Designing a small binder for a protostome histone acetyltransferase

This site on a histone acetyltransferase from Protostomia poses a mixed chemical problem. Its helices set nonpolar side chains and cysteines among many lysines and arginines, so a partner has to cover greasy surface while accommodating positive charge. The structures and binding effects described here are model predictions, and experiments may disagree.

The target sequence is: MESSLEEKASSDASSDSRTESINRCITYLIHACTCRDVDCRTGMCHKMKRVIAHSKNCKRRQFVGANCAVCKQLIALCCYHAKPCKQAKCQVLLEKNTL

The starting binder, a 94-residue miniprotein, is: SDELSEEEEELLEEVFGMTEEEADEFYDEAMEELNEEPDYSSGNLYKLFAALAILNDIFSDKLEEIYDRVVERGKREGLTPGETFKLLQEEVLQ

Predicted complex (target, then binder):
């Protein structure tokens, strides 16, 4: 019975690897939120912008009700980002006023 | 009766490196950590809500009004930050 084995049971052995993966995703999210270059050739910029656009077009009860795994991951990523935000390096979604 | 599309599955795999089941478990863990916070003093609930609000095009003034009102209710009702987050999500659903 090992659904999400690497996520749950084995993360203690690879906790630094999981943290690096999360931080990498946060870096991509920050870039995608701040990049205004429509010609950006960074592949993850485009992909992360697709994720953000999905969250805005996804049915809101699904997003809030946590039925959409993509929207869930954005929320969880924001959870992890918020925790280290005390480090004063945070210029991410939480402080943006570009609505 | 909501199902992930092929595009949604591709985004999960390509961006997050997760299956749908792994993503659900990761989310549940994040919410459990929020539920373990004893009070609101860390500011983590505010930061999380602000990210959610911005993703849903909620302006700063409205964001602050919603947060303050719902958190005051949560404090009165003895709710944890995680429980209060669910109320905040309902406000954004509109």
């Amino acid at each position: 019975m090992e659904s999400s084995l690497e996520e749950k049971a084995s993360s203690d052995a690879s906790s630094d690897s999981r943290t690096e993966s999360i931080n990498r995703c946060i870096t991509y999210l920050i870039h995608a939120c701040t990049c205004r270059d429509v010609d950006c050739r960074t592949g993850m910029c485009h992909k992360m912008k697709r994720v953000i656009a999905h969250s805005k077009n996804c049915k809101r009860r699904q997003f809030v009700g946590a039925n959409c795994a993509v929207c869930k991951q954005l929320i969880a990523l924001c959870c992890y980002h918020a925790k280290p935000c005390k480090q004063a390096k945070c210029q991410v979604l939480l402080e943006k006023n570009t609505l | 009766s909501d199902e992930l599309s092929e595009e949604e599955e591709e985004l999960l795999e390509e961006v997050f490196g997760m299956t749908e089941e792994e993503a659900d478990e990761f989310y549940d863990e994040a919410m459990e950590e929020l539920n373990e916070e004893p009070d609101y003093s860390s500011g983590n609930l505010y930061k999380l809500f602000a990210a959610l609000a911005i993703l849903n095009d909620i302006f700063s003034d409205k964001l602050e009004e919603i947060y303050d009102r719902v958190v005051e209710r949560g404090k009165r009702e003895g709710l944890t930050p995680g429980e209060t987050f669910k109320l905040l999500q309902e406000e954004v659903l509109q």

Every change is made in the binder. Each mutant is built on the baseline, the best design so far, and compared with it.

N56L replaces a third-helix asparagine that only grazes target Phe63. The mutant's association with the target is predicted to be favored over the baseline. Leucine rests against target Ser55 and Lys56, probably because a nonpolar side chain suits the lysine's hydrocarbon stem. The change is kept.

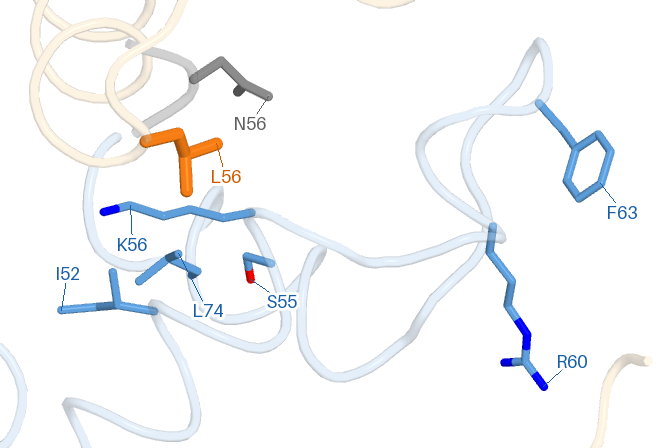
N56L near target Ser55, Lys56 and Phe63, with the old side chain gray, the new one orange and target residues blue. Each close-up shows one of several predicted models, with close polar atoms joined by dashes; only those that persist from model to model count as bonds in the text.

Y27D replaces a second-helix tyrosine lying against target Lys72 and Ile75. Predicted engagement falls sharply, and no reliable binding arrangement emerges. A short carboxylate presumably cannot cover the isoleucine as the ring does, even with a lysine nearby.

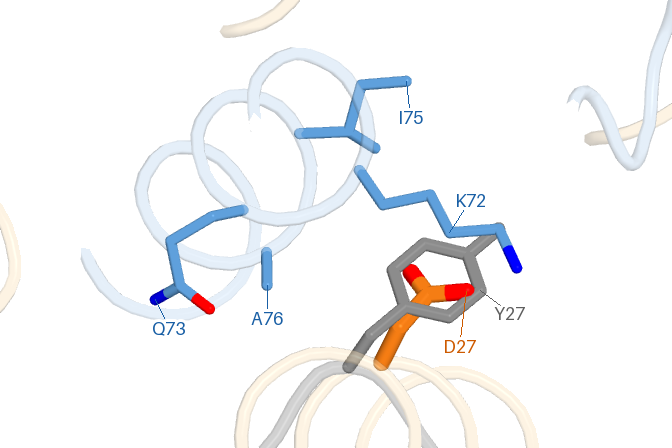
Y27D with target Lys72, Gln73, Ile75 and Ala76.

E8L and E29P remove two glutamates, the first touching target His54 and Val70, the second paired with target Arg18. The mutant is modelled to underperform the baseline badly, with no dependable placement. Proline may disrupt the second helix, though either lost charge could also matter.

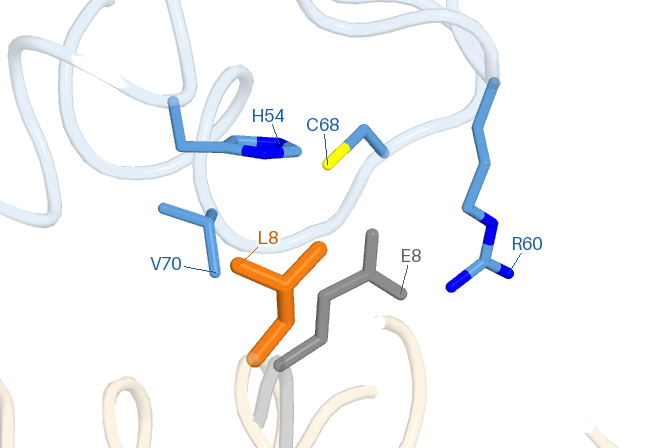
E8L with target His54, Arg60 and Val70.

A23S, E29L and F85M alter an alanine against target Gln73, the glutamate paired with target Arg18, and a fifth-helix phenylalanine on target Ile75. Predicted association is disfavored, and the binder's position is again uncertain. Losing Glu29 is common to this mutant and the previous one, which is suggestive but not conclusive.

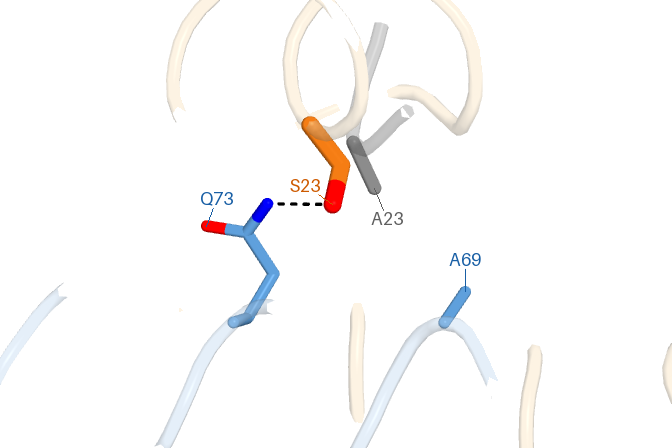
A23S with target Ala69 and Gln73.

E36K reverses a second-helix charge paired with target Lys83. Computed engagement remains steady. The lysine finds no lasting partner, so the original salt bridge seems dispensable. The baseline stays.

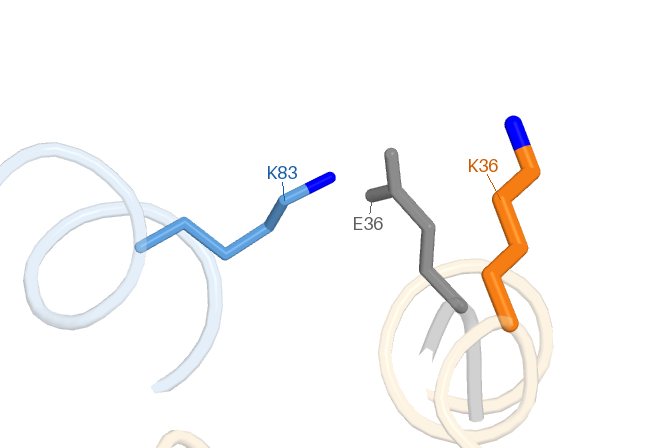
E36K with target Lys83.

V92T alters a fifth-helix valine with no consistent target contact. The mutant is expected to perform like the baseline and is not adopted. Threonine reaches target Phe63 while binder Leu93 leaves target Arg61, perhaps an even trade.

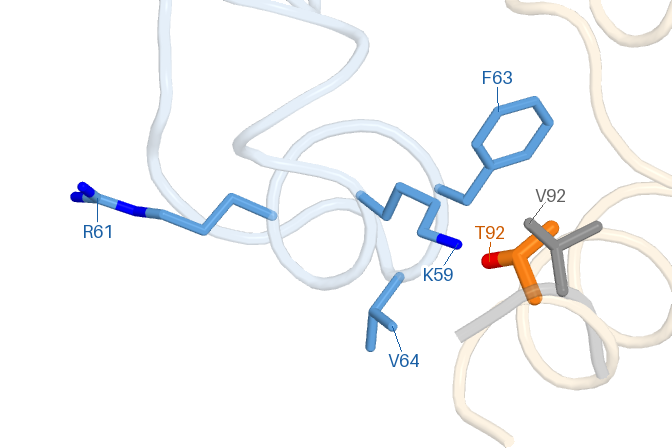
V92T with target Arg61, Phe63 and Val64.

A51M and L56Y enlarge two third-helix residues, an alanine skimming target Cys78 and Leu94 and the leucine on target Ser55 and Lys56. Predicted association is favored over the baseline. Methionine extends across target Cys78, His81 and Ala82, while tyrosine meets target Ser55 and Arg61. Both plausibly cover surface that shorter side chains miss, and they are carried forward together.

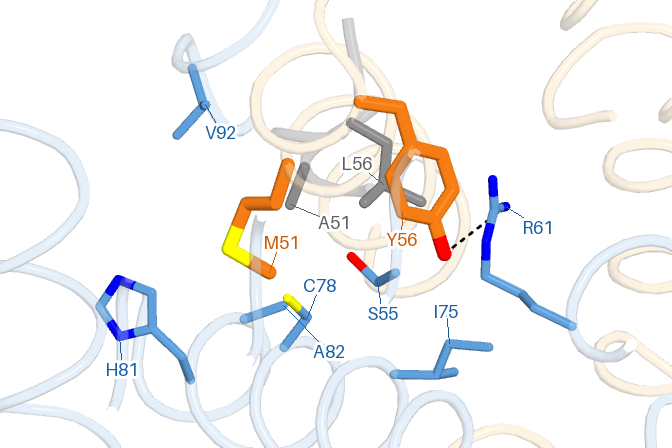
A51M and L56Y with target Ser55, Arg61, Cys78, His81 and Ala82.

A30F and L93Y replace a second-helix alanine against target Ala76, Cys79 and Tyr80 and a fifth-helix leucine brushing target Arg61 and Gln62. Modelled engagement drops steeply. Phenylalanine touches target Cys79 and Lys83 but loses Ala76 and Tyr80, and tyrosine lies on target Arg61. The rigid ring at position 30 may fit poorly, although the two effects cannot be separated.

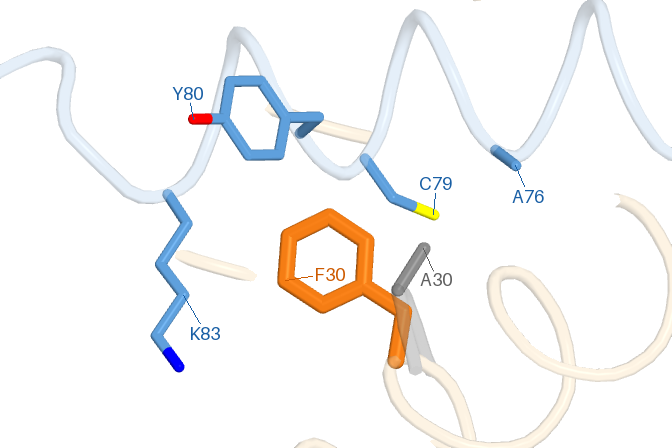
A30F with target Ala76, Cys79, Tyr80 and Lys83.

L12Y, A23S and E33Q alter a first-helix leucine on target Ala69, Val70 and Gln73, the alanine beside that same Gln73, and a glutamate paired with target Lys83. The mutant is predicted to underperform the baseline. Tyrosine loses the glutamine contact, serine hydrogen-bonds to it, and Gln33 cannot form the salt bridge. The serine's bond apparently does not repay the losses.

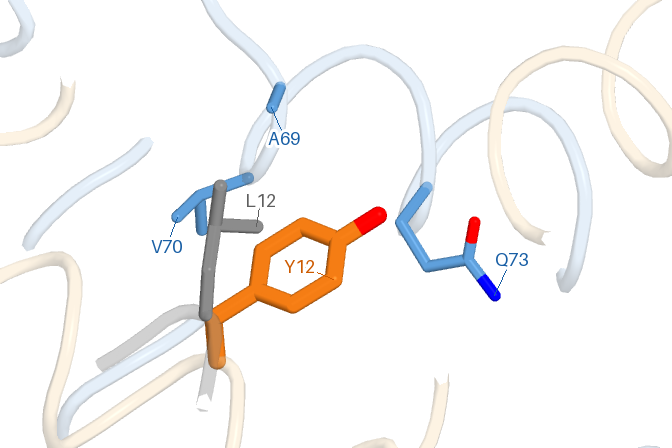
L12Y with target Ala69, Val70 and Gln73.

L12F and F16L swap that leucine with a first-helix phenylalanine touching target Val51, Gln73 and Leu77. Predicted association is strongly disfavored. The binder shifts, with Phe12 on target Val51, His54 and Val70, and Leu16 on target Val70 and Gln73. The composition is unchanged, so where the bulk sits seems to matter.

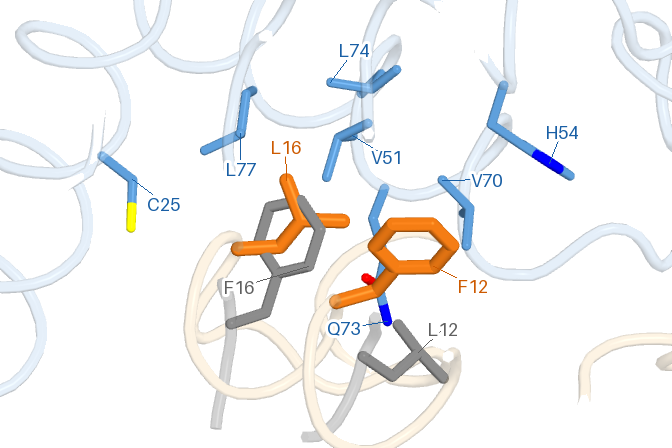
L12F and F16L with target Val51, His54, Val70, Gln73 and Leu77.

L12I and L55T alter Leu12 again, along with a third-helix leucine against target Cys33 and Leu74. Engagement is expected to weaken greatly. Isoleucine keeps target Ala69 and Val70 but loses Gln73, and threonine touches target Ile52 and Leu74. Both branch close to the backbone, which suits helices less well, and threonine brings a hydroxyl into nonpolar surroundings. Either feature could contribute.

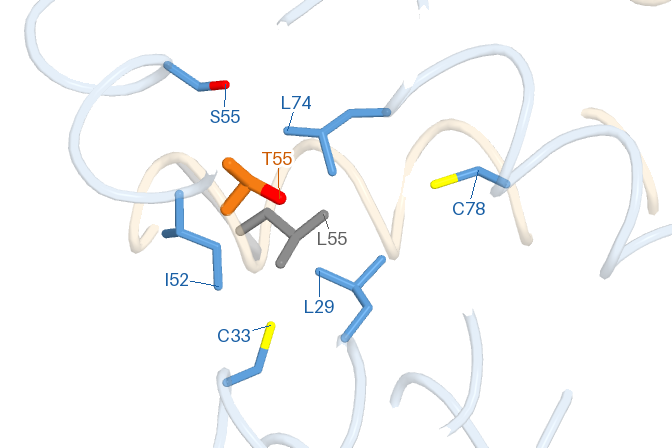
L55T with target Cys33, Ile52 and Leu74.

E8P, L12T and L93Y replace the glutamate on target His54 and Val70, which also pairs with target Arg60, and the leucines near target Ala69 and Arg61. The mutant is computed to underperform the baseline. Proline retains only target His54 and threonine only target Gln73, while tyrosine hydrogen-bonds to target Arg61. A weakened first-helix grip is a plausible cause.

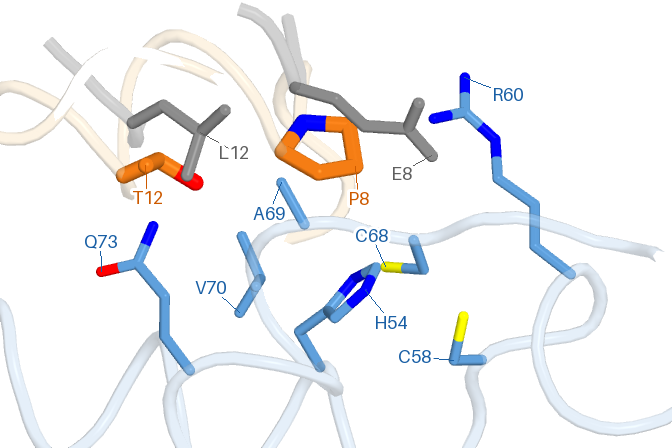
E8P and L12T with target His54, Arg60, Ala69, Val70 and Gln73.

D2E, L11F and I54R alter a first-helix leucine on target Arg50, Val51 and Val70, plus two residues without stable contacts. Predicted association is favored over the baseline. Phenylalanine keeps the leucine's partners and adds target His54, Arg54 grazes target Leu99, and Glu2 stays free. The broader ring is the likeliest contributor, though it is not tested alone. All three changes are kept.

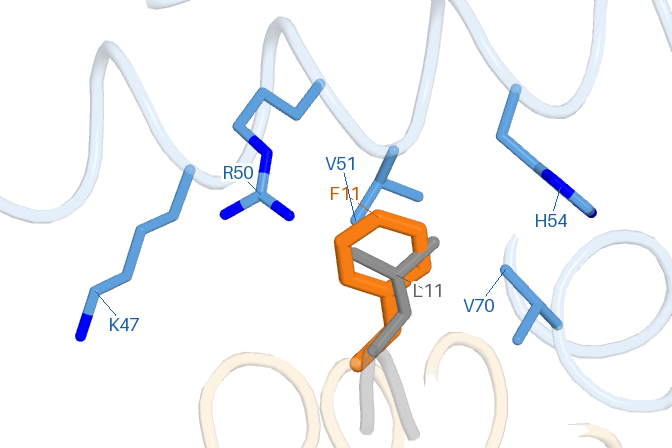
L11F with target Arg50, Val51, His54 and Val70.

A30Q and L93D replace the alanine now on target Ala76 and Cys79 and the leucine now on target Gln62. Modelled engagement holds steady, so the baseline stands. Glutamine adds hydrogen bonds to target Lys83 and the backbone of target Tyr80, while aspartate has no regular partner. A gain and a loss may cancel.

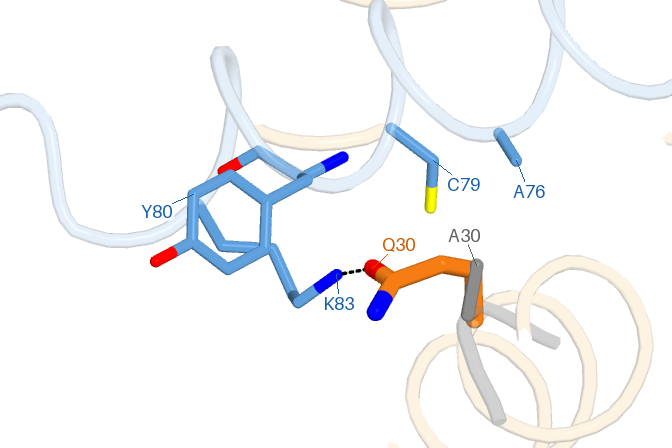
A30Q with target Ala76, Cys79, Tyr80 and Lys83.

A30Q next comes with N44R, which replaces a third-helix asparagine touching target Lys83. The mutant is predicted to outperform the baseline. Glutamine again bonds to the target Tyr80 backbone, and arginine bonds to the target Cys79 backbone while lying along Ala82 and Lys83. Long polar side chains seem to suit this helix end, where backbone groups are accessible. Both changes are kept.

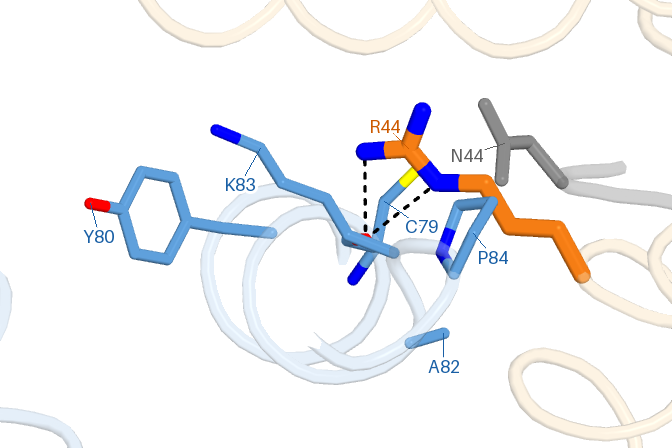
N44R with target Cys79, Tyr80, Ala82 and Lys83.

A23V, D24Y and Q94N alter the alanine on target Gln73, an aspartate paired with target Lys72, and a terminal glutamine without a steady partner. Computed association is favored over the baseline. Valine and tyrosine both cover target Ala69 and Lys72, valine retains Gln73, and asparagine meets target Gln62. Added packing may outweigh the lost salt bridge. All three go forward.

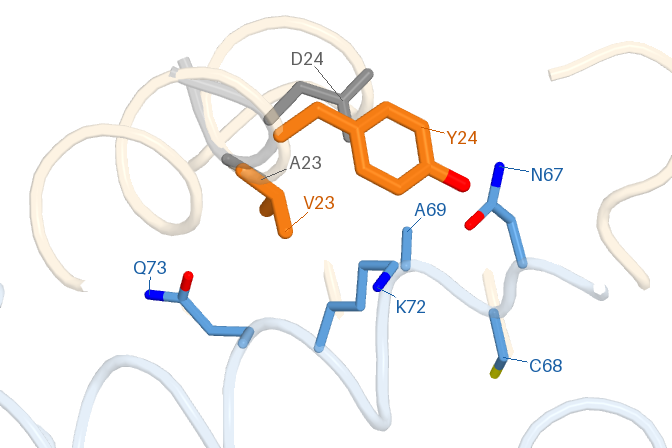
A23V and D24Y with target Ala69, Lys72 and Gln73.

E14P and K47Q replace a first-helix glutamate paired with target Lys47 and a third-helix lysine on target Ala82. Predicted engagement fades. Glutamine gains a bond to the target Lys83 backbone, but the salt bridge goes, the binder moves, and its Val15 leaves target Met48 and Val51. Proline may be distorting the first helix.

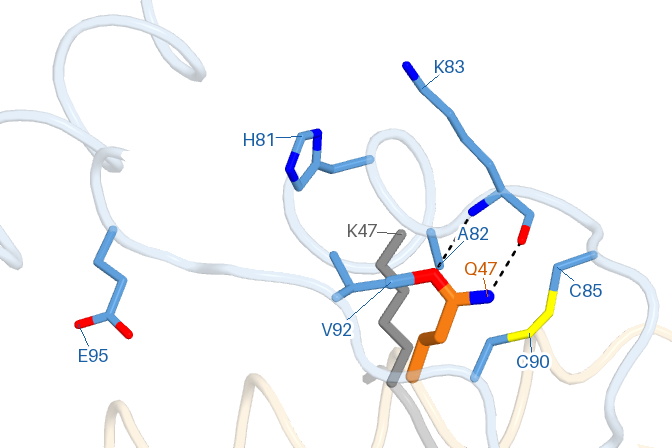
K47Q with target Ala82, Lys83 and Cys90.

E10K, L34F and L93M alter a glutamate paired with target Arg50, a leucine on target Cys79, and the leucine whose backbone now bonds to target Arg61. The mutant is expected to underperform the baseline. Lysine has no stable partner, phenylalanine stays on the cysteine, and methionine only skims target Arg61. Binder Gln30 also loses its backbone bond. Reversing a charge beside an arginine may be part of the cost.

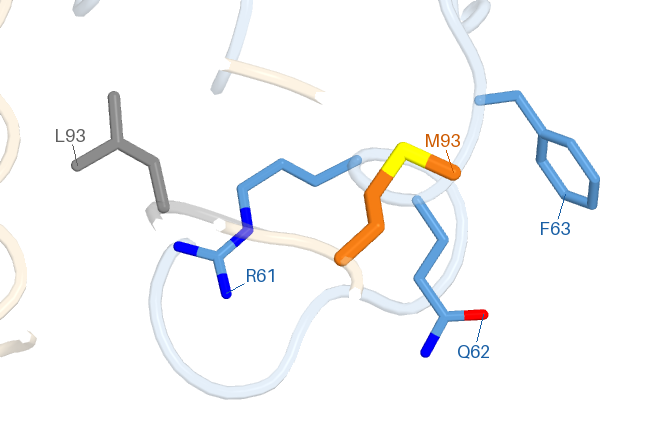
L93M with target Arg61, Gln62 and Phe63, the old binder superimposed on the new pose.

R44Y, K47R and L52M alter the arginine spanning target Cys79, Ala82, Lys83 and Pro84, the lysine on target Ala82, and a leucine on target Ile75 and Cys78. Predicted association is on par with the baseline, which stays. Tyrosine and methionine reproduce their predecessors' contacts, and Arg47 bonds to the target Ala82 backbone while binder Gln30 loses its own bond. Position 44 appears to need reach more than charge.

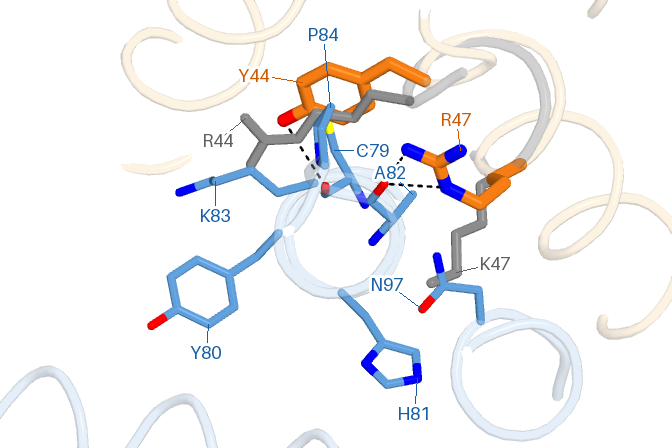
R44Y and K47R with target Cys79, Ala82, Lys83 and Pro84.

The best design overall carries D2E, L11F, A23V, D24Y, A30Q, N44R, A51M, I54R, N56Y and Q94N. It is predicted to bind far better than the start, with a confidently modelled interface.

Its sequence is: SEELSEEEEEFLEEVFGMTEEEVYEFYDEQMEELNEEPDYSSGRLYKLFAMLARLYDIFSDKLEEIYDRVVERGKREGLTPGETFKLLQEEVLN

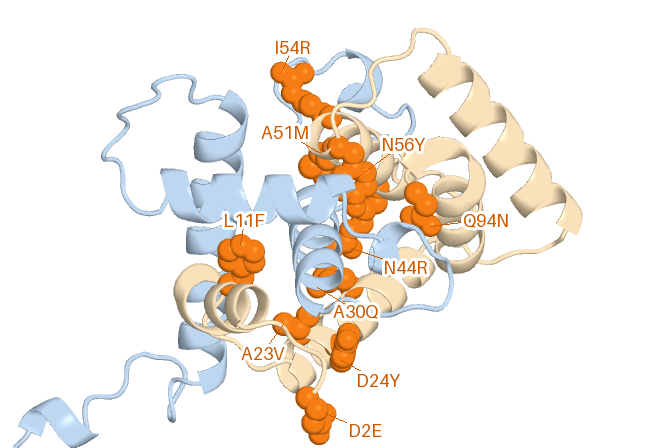
The final complex, with the target pale blue, the binder pale orange and side chains that differ from the start as orange spheres.

The predictions favor broad nonpolar coverage bordered by polar contacts. Around target Val51, His54, Val70 and Gln73, they favor binder Phe11, Leu12, Val15 and Phe16. Target Ala69, Lys72 and Ile75 suit Val23 and aromatic rings at binder positions 24 and 27, with the clearest evidence for Tyr27. Along the third helix, the preferred residues are Met51 over target Cys78, Leu55 against target Leu74, and leucine or tyrosine at 56 beside target Ser55. Near target Cys79 and Tyr80, a flexible glutamine at binder position 30 and a long hydrogen-bonding side chain at 44 fare well.

The predictions also favor keeping binder glutamates 8, 10, 14 and 29 opposite target Arg60, Arg50, Lys47 and Arg18, although the salt bridges from binder positions 24 and 36 appear expendable. They argue against aspartate at 27, prolines in the contacting helices, phenylalanine at 30, threonine at 55 and replacing Leu12. Except for the first, those cautions come from combined changes and are correspondingly less certain.